# Editing a minibinder against a Planctomycetota TubC N-terminal docking domain-containing protein

Target sequence: MNNIQKLIHTIQYLGYRVLLEGDKIKLKFIGKDDPPKEASTIINEVKQNKDMVIEYLRNISQMDEIFQQAVNKINEGYPDLTIRYISKTFPKLYKKALIDEDKINTLWNEGKDVKAFEKAVNEWRKTQMKFIKLFHAKKNIDDKKDKEYNPSNRKPDPCQGLGKEEKEHGTV

Starting binder: MSKKTKERLILVRMVLKQIPSSPEYEPLRKAFEELEEAIKKYGDKLTKENLEEIFEKFAPYLTAVQRIPLKRTIKRLLQIS

Structure prediction before any mutation:
């Protein structure tokens, strides 16, 4: 965890919500009692590192948006159940997806290089769309084989992306 | 309980509260519950291998969108010291 991440994690652990409003860092205590006395030291460190904290918070906000947009594009016509089927059917492509996802998470946790993160997310999204195309191609072949016995349609359902609900920002 | 273990538990519990209750998220919820139990069980002796074992156990039952926050959380747990 880099020095800015440690600083943000510490102030959140002490009961603060960290918000960025324009160029201002807002620290809102959300605990039950009075703020811990050691918080004043950490707040001063945030103030002394204001520009780096702002940059980090902006980078994380942009990364969160980039990821959510990629999830939305995947979910528009192909719900999450399709992605689970691909992992069972195409194990080599599944392993590639795990590598892509590890790179996304490494860049996300560093919170520095938004352009590299966007590139990694776009590669991951392209891989997911390729998996969806392979799933539909295999399903069309299987449906032709089954047509004389039990033709069926699979109704896609919209699916809420978990990444928006799993953001690490407000923890503590 | 050490400060390190407390910070790890707070992180995992915060994510758990955000996981939807619907059945499609049940494997993800169970994965985070096992993270919490591992943190309680091992305390400061929690290893990378303990957490990666949990990821490998649940990853085949998760979507790509679900695998990402699980791995992200594991990486953050290992960075807390």
């Amino acid at each position: 965890m880099n020095n800015i991440q440690k600083l943000i994690h510490t102030i959140q652990y002490l009961g603060y919500r960290v918000l960025l409003e324009g160029d201002k860092i807002k620290l809102k205590f959300i605990g039950k009692d009075d703020p811990p006395k050691e918080a004043s030291t950490i707040i001063n460190e945030v103030k002394q590192n204001k520009d780096m904290v702002i940059e980090y918070l902006r980078n994380i906000s942009q990364m969160d948006e980039i990821f959510q947009q990629a999830v939305n594009k995947i979910n528009e016509g192909y719900p999450d159940l399709t992605i689970r089927y691909i992992s069972k059917t195409f194990p080599k492509l599944y392993k590639k997806a795990l590598i892509d996802e590890d790179k996304i998470n490494t860049l996300w946790n560093e919170g520095k290089d938004v352009k590299a993160f966007e590139k990694a997310v776009n590669e991951w999204r392209k891989t997911q769309m390729k998996f969806i195309k392979l799933f539909h191609a295999k399903k069309n072949i299987d449906d032709k084989k089954d047509k004389e016995y039990n033709p069926s349609n699979r109704k896609p359902d919209p699916c809420q992306g978990l990444g928006k609900e799993e953001k690490e920002h407000g923890t503590v | 309980m050490s400060k390190k273990t407390k910070e790890r538990l707070i992180l995992v519990r915060m994510v758990l509260k955000q996981i939807p209750s619907s059945p499609e998220y049940e494997p993800l919820r169970k994965a985070f519950e096992e993270l919490e139990e591992a943190i309680k069980k091992y305390g400061d002796k929690l290893t990378k291998e303990n957490l990666e074992e949990i990821f490998e156990k649940f990853a085949p039952y998760l979507t790509a969108v679900q695998r990402i926050p699980l791995k992200r959380t594991i990486k953050r747990l290992l960075q807390i010291s």

None of these binders was made or assayed, so all structures and binding effects are predictions.

## 1. Ile10Val + Leu11Lys + Pro60Val

In the binder's first helix, Ile10 packed against the target's Tyr13, while Leu11 had no steady contact. Pro60, in helix 3, grazed the target's Tyr94.

For this mutant, predicted binding deteriorated sharply, and the starting design remained the incumbent. No reliable bound arrangement emerged. Shortening Ile10 may have loosened its fit against the tyrosine, or losing the rigid proline may have altered the backbone.

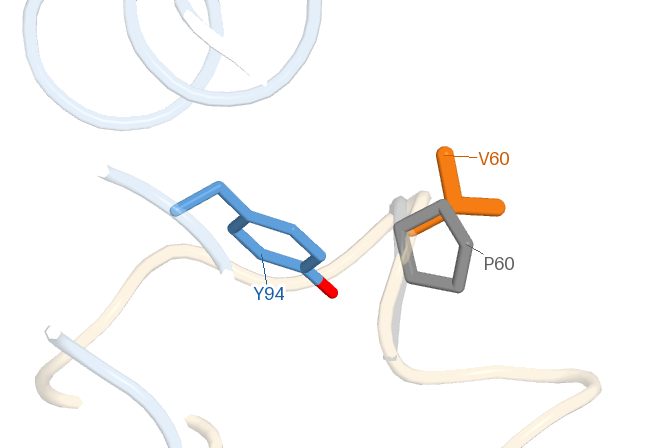
Pro60Val near the target's Tyr94, overlaid on the incumbent's pose, with the old side chain gray, the new one orange and target residues blue. The close-ups each come from a single predicted structure, whose polar contacts are dashed; the text counts only contacts that most of the models share.

## 2. Arg67Val + Arg72Ala + Ile80Leu

In binder helix 4, Arg67 lay against the target's Leu98 and formed a salt bridge with its Glu101, while Arg72 rested on the target's Asn105 and Trp108. Ile80, in the terminal loop, brushed the target's Met1 and His9.

The computed affinity fell steeply, and the edits were dropped. The complex could not be modelled with confidence. Valine cannot form a salt bridge and alanine covers little of a tryptophan ring, so either arginine edit could have contributed.

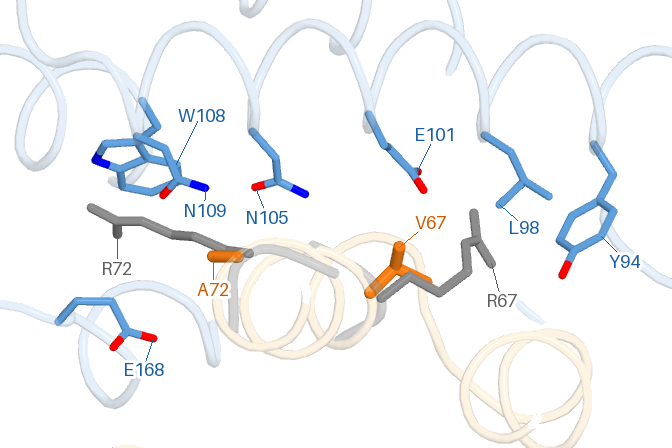
Arg67Val + Arg72Ala, overlaid on the incumbent's pose, near the target's Leu98, Glu101, Asn105 and Trp108.

## 3. Gln18Leu + Phe32Tyr + Ala59Ile

Neither Gln18 in binder helix 1 nor Phe32 in helix 2 touched the target consistently. Ala59, in helix 3, just reached the target's Tyr94.

Swapped into the incumbent, these edits severely impaired predicted binding and were discarded. The binder's position became uncertain. The sparse original contacts did not explain this, although branched isoleucine might have crowded a site suited to alanine.

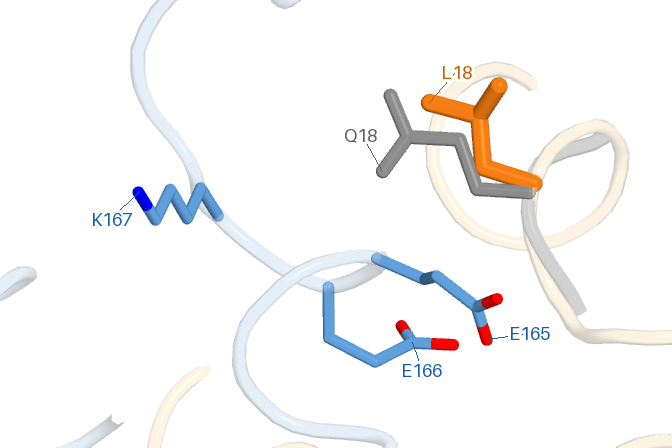
Gln18Leu, overlaid on the incumbent's pose, near the target's Glu165, Glu166 and Lys167.

## 4. Glu7Asp + Val15Leu + Arg72Glu

The binder's Glu7, in helix 1, packed against the target's His9 and Tyr13, and Val15 had no regular partner. Arg72 lay on the target's Asn105 and Trp108.

Versus the incumbent, this mutant was predicted to be much the weaker binder and was set aside. It had no dependable pose. Aspartate shortened the reach at position 7, and glutamate reversed the charge at 72, possibly forfeiting a favorable pairing of cation and aromatic ring.

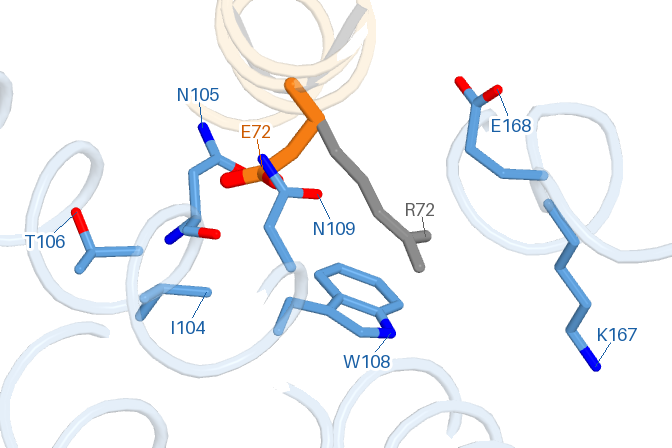
Arg72Glu, overlaid on the incumbent's pose, near the target's Asn105, Trp108 and Asn109.

## 5. Ile19Val + Pro20Phe + Arg72Trp

Ile19 and Pro20 sat in the loop after binder helix 1, without lasting target contacts. Arg72 met the target's Asn105 and Trp108.

Modelled binding deteriorated greatly, so the incumbent stayed. No convincing complex formed. A rigid tryptophan may have fitted poorly where flexible arginine had lain, though replacing the proline could also have disturbed the loop.

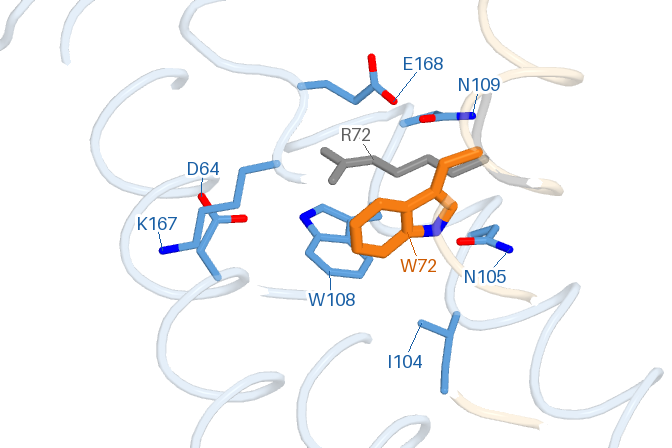
Arg72Trp, overlaid on the incumbent's pose, near the target's Ile104, Asn105, Trp108 and Asn109.

## 6. Val15Ile + Glu24Tyr + Ala59Tyr

The binder's Val15 and Glu24, the latter in helix 2, lacked steady partners on the target. Ala59 lightly touched the target's Tyr94.

The predicted affinity declined heavily, and nothing was kept. The pose was again unresolved. Like mutant 3, this one enlarged position 59, which suggested limited room there without proving it.

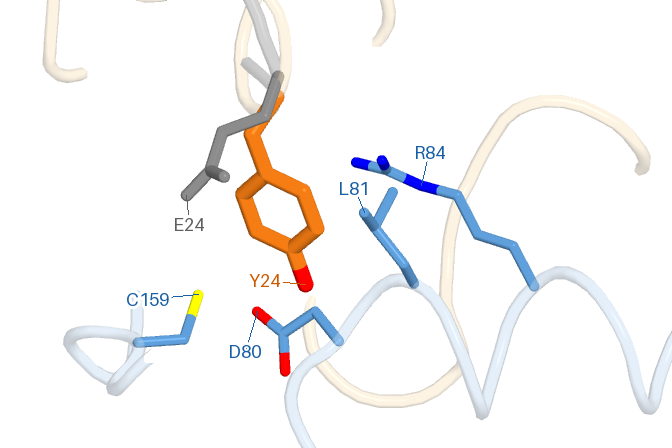
Glu24Tyr, overlaid on the incumbent's pose, near the target's Asp80, Leu81, Arg84 and Cys159.

## 7. Ala64Gly + Lys75His + Gln79Leu

These edits all lay in binder helix 4. Ala64 packed against the target's Trp124, Lys75 formed a salt bridge with its Asp102 and leaned on its Asn105, and Gln79 touched its Met1.

Swapped into the incumbent, the edits boosted predicted binding, and this mutant became the new incumbent. The binder shifted. His75 traded the salt bridge for packing and hydrogen bonding with the target's Asn109, Leu79 lay against the target's Met1 and Gln5, and Gly64 only skimmed its Glu101, Trp124 and Gln128.

The binder's Arg67 gained packing on the target's Glu101, while the target's Asn105 lost its contact with binder Arg72 and its hydrogen bond to the backbone of binder Ile68. The new contacts near the helix end plausibly outweighed these losses, though no edit was tested alone.

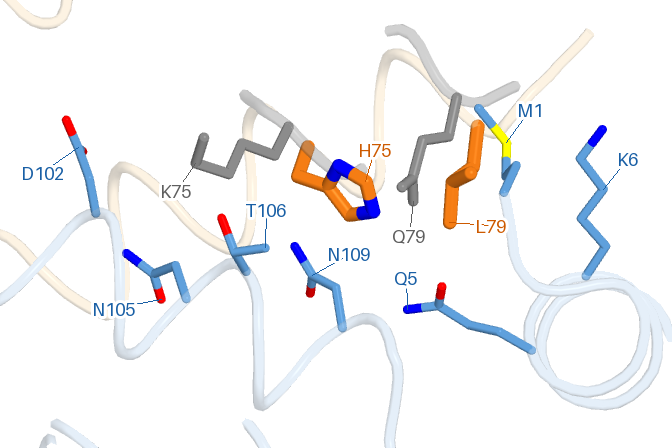
Lys75His + Gln79Leu near the target's Met1, Gln5, Asp102, Asn105 and Asn109.

## 8. Glu7Met + Gln18Glu + Arg72Lys

The binder's Glu7 now rested on the target's Tyr13, Gln18 grazed its Glu165, and Arg72 packed against its Trp108.

Versus the incumbent, this mutant was predicted to be about as good a binder, and it was not adopted. Met7 and Lys72 kept the same aromatic partners, while Glu18 had no steady contact. Both rings seemed to accept another long, flexible side chain.

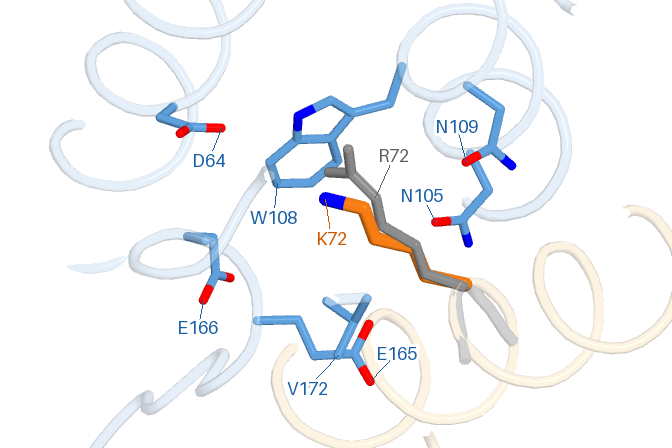
Arg72Lys near the target's Asn105, Trp108 and Asn109.

## 9. Met14Gln + Arg72Gln + Arg76His

Met14, in binder helix 1, brushed the target's His169. In helix 4, Arg72 lay on the target's Trp108, and Arg76 barely reached its His9 and His169.

For this mutant, predicted binding improved, and it took over as incumbent. In a shifted pose, Gln72 hydrogen-bonded to the target's Asn105 and Asn109 and packed against the former. His76 lightly touched the target's Gln5 and His9, Gln14 had no stable partner, and the binder's His75 gained a hydrogen bond to the target's Gln5. Glutamine's amide both donates and accepts hydrogen bonds, so it probably suited the asparagine pair, although its share of the gain was not isolated.

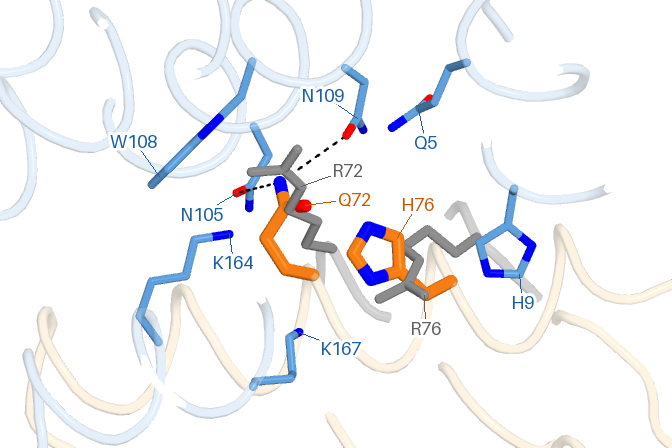
Arg72Gln + Arg76His near the target's Gln5, His9, Asn105, Trp108 and Asn109.

## 10. Lys4Ile + Ala59Ile + Pro60Val

Lys4, early in binder helix 1, made no consistent contact. Ala59 and Pro60 both grazed the target's Tyr94, and Pro60 also skimmed its Arg84 and Ser87.

The computed affinity dropped sharply, leaving the incumbent in place. No trustworthy pose was found. Both helix 3 edits had appeared in earlier mutants with the same fate, hinting that this segment tolerated branched side chains poorly.

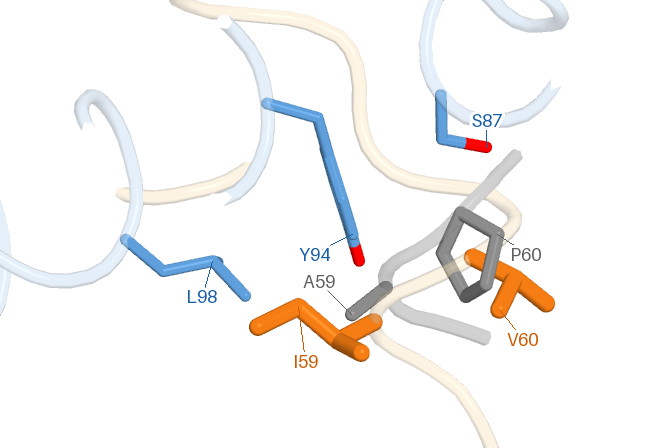
Ala59Ile + Pro60Val, overlaid on the incumbent's pose, near the target's Ser87, Tyr94 and Leu98.

## 11. Lys4Arg + Ala59Asp + His75Asn

The binder's Lys4 had no steady partner, and Ala59 sat at the edge of the target's Tyr94. His75 hydrogen-bonded to the target's Gln5 and packed on its Asn109.

Introduced into the incumbent, these edits greatly impaired modelled binding and were rejected. The binding mode became uncertain. Asparagine offered less packing surface than histidine's ring, while aspartate put a charge in place of a small methyl group; either might have mattered.

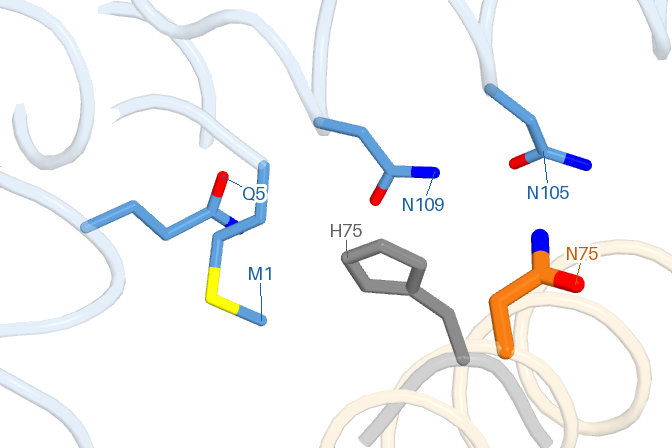
His75Asn near the target's Met1, Gln5, Asn105 and Asn109.

## 12. Leu11Glu + Gln14Met + Gln72Lys

The binder's Leu11 and Gln14 had no lasting target contacts, whereas Gln72 hydrogen-bonded to the target's Asn105 and Asn109.

Versus the incumbent, this mutant was predicted to be the weaker binder and was not retained. Lys72 lay on the target's Trp108 without those hydrogen bonds. Glu11 grazed the target's His9, Met14 found no steady partner, and the backbone of binder Ala59 gained a hydrogen bond to the target's Tyr94. Lysine had matched arginine in mutant 8, so the decline was consistent with glutamine suiting this site better than either.

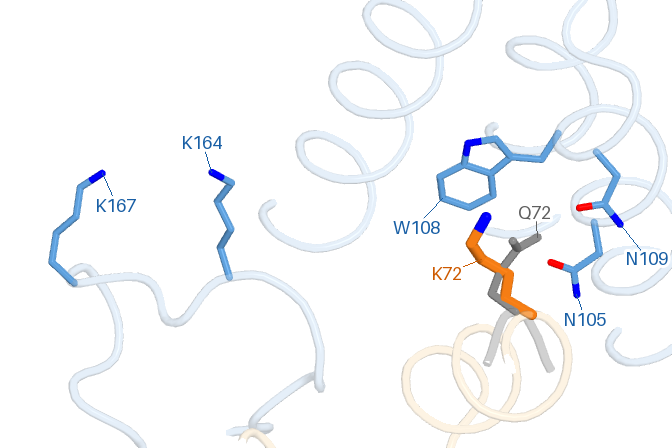
Gln72Lys near the target's Asn105, Trp108 and Asn109.

## 13. Pro20Ser + Gln66Ala + His75Met

Neither the binder's loop residue Pro20 nor Gln66 in helix 4 steadily engaged the target. His75 spanned the target's Gln5 and Asn109.

Predicted binding deteriorated markedly, and the incumbent stood. The mutant could not be placed reliably. Methionine lacked histidine's ring and polar nitrogens, but the loss of Pro20, shared with mutant 5, was another possible cause.

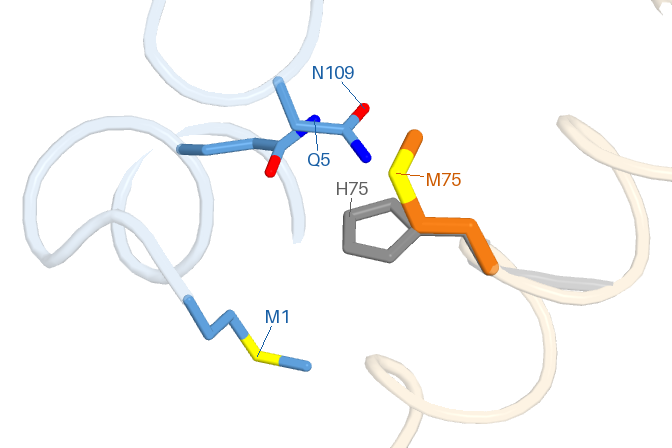
His75Met, overlaid on the incumbent's pose, near the target's Met1, Gln5 and Asn109.

## 14. Pro60Gln + Gln72Ser + Ile80Ser

The binder's Pro60 lightly met the target's Arg84, Ser87 and Tyr94. Gln72 bonded to the target's Asn105 and Asn109, and Ile80 packed against its His9.

The expected affinity declined steeply, and the edits were abandoned. No credible pose remained. Serine was probably too short to bridge the asparagines from position 72 or cover the histidine from position 80, and Pro60 had again been removed.

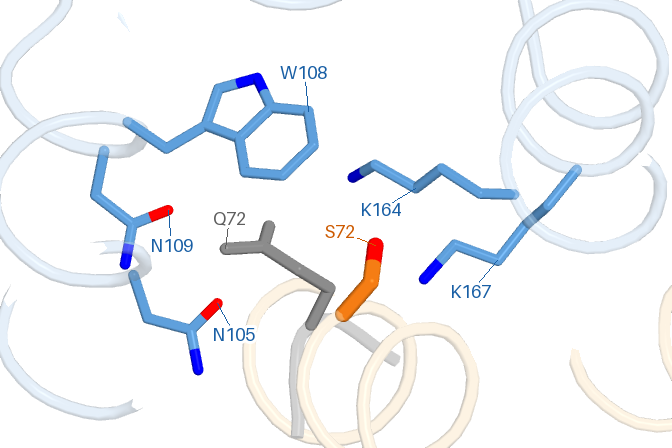
Gln72Ser, overlaid on the incumbent's pose, near the target's Asn105, Trp108 and Asn109.

## 15. Lys3Arg + Leu11Val + His75Tyr

Lys3, in binder helix 1, packed against the target's Tyr13, while Leu11 had no regular contact. His75 hydrogen-bonded to the target's Gln5 and rested on its Asn109.

Swapped into the incumbent, these edits left predicted binding essentially unaltered and were not carried forward. The pose moved, Arg3 only brushed the target's Tyr13, and Val11 remained without a partner. Tyr75 lost the hydrogen bond but packed against the target's Asn105 and Asn109. Alongside the asparagine and methionine mutants, this suggested that a ring at 75 mattered more than that particular bond.

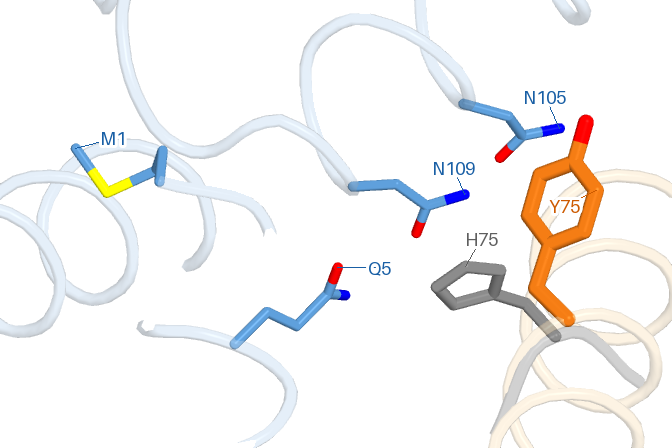
His75Tyr near the target's Met1, Gln5, Asn105 and Asn109.

## 16. Leu11Ile + Tyr25Ala + Leu62Tyr

Tyr25, in binder helix 2, packed on the target's Cys159. Leu11 and the loop residue Leu62 made no steady target contacts.

Versus the incumbent, this mutant was predicted to be a far weaker binder and was discarded. Its placement was unreliable. Alanine removed the ring that had met the cysteine, and the edits may also have disrupted the binder's own packing.

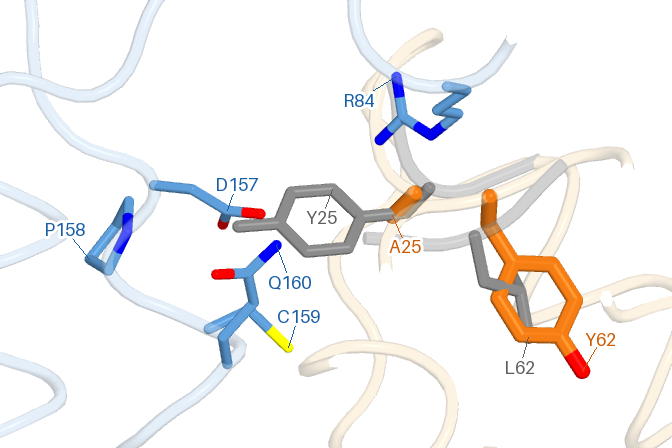
Tyr25Ala + Leu62Tyr, overlaid on the incumbent's pose, near the target's Arg84, Pro158 and Cys159.

## 17. Leu11Ala + Val15Lys

Both edits replaced hydrophobic residues in binder helix 1 that had no consistent target contact.

For this mutant, predicted binding improved, and it became the incumbent. Neither new residue steadily touched the target, but the pose shifted. The binder's Ile10 gained packing on the target's Tyr13, and binder His76 replaced Ile80 against the target's His9. Direct contacts did not explain the gain; the edits may have helped helix 1 settle differently.

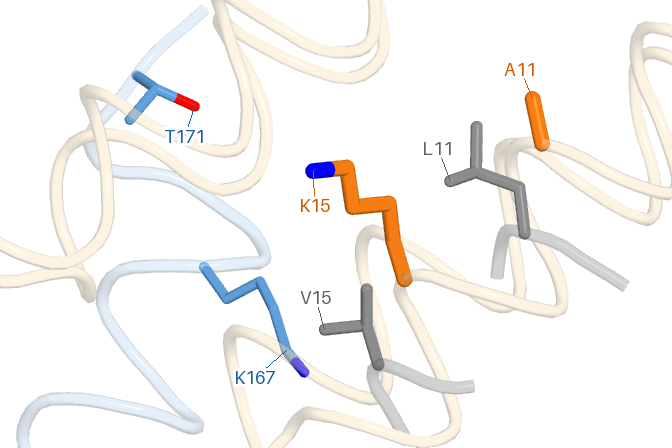
Leu11Ala + Val15Lys near the target's Lys167 and Thr171.

## What the predictions favor at this target

Mutant 17 was the best design overall, with a confidently modelled interface and far stronger predicted binding than the start. It carried Leu11Ala + Met14Gln + Val15Lys + Ala64Gly + Arg72Gln + Lys75His + Arg76His + Gln79Leu.

Final binder: MSKKTKERLIAVRQKLKQIPSSPEYEPLRKAFEELEEAIKKYGDKLTKENLEEIFEKFAPYLTGVQRIPLKQTIHHLLLIS

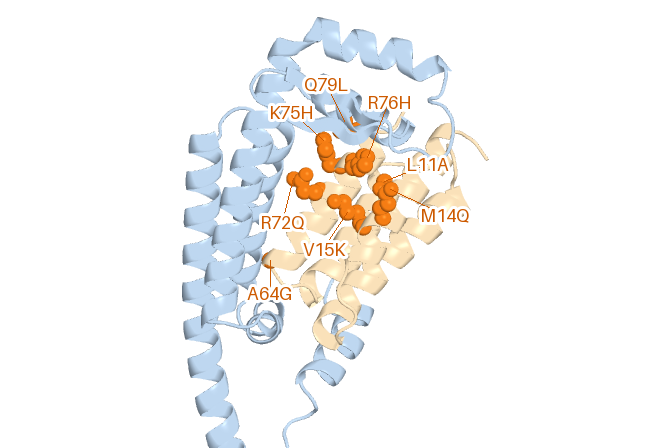
The final complex, with the target pale blue, the binder pale orange and the side chains that differ from the start as orange spheres.

Binder helix 4 carried most of the interface, and the predictions favored hydrophobic anchors flanked by positive charges. Val65 met the target's Val71 and Trp124, and Ile68 packed among its Phe67, Glu101, Ile104, Trp108 and Trp124. The binder's Arg67 and Lys71 formed salt bridges with the target's Glu101 and Asp102, respectively. Positions 65, 68 and 71 were never edited, so their importance rested on contacts alone.

Farther along, the models favored glutamine at binder position 72, bonding to the target's Asn105 and Asn109, and a histidine or tyrosine ring at 75, against the target's Asn109. The binder's His76 and Leu79 covered the target's His9 and Gln5. In helix 1, a long side chain at 7 and isoleucine at 10 suited the target's Tyr13, while Lys3 paired with its Glu38. Alanine at 11 with lysine at 15 apparently helped indirectly.

The predictions argued against replacing the binder's Ala59, Pro20 or Pro60, whose backbone finally hydrogen-bonded to the target's Ser87. They also disfavored short, acidic or bulky aromatic residues at 72, and asparagine or methionine at 75. Since every mutant combined several edits, these preferences remained inferences.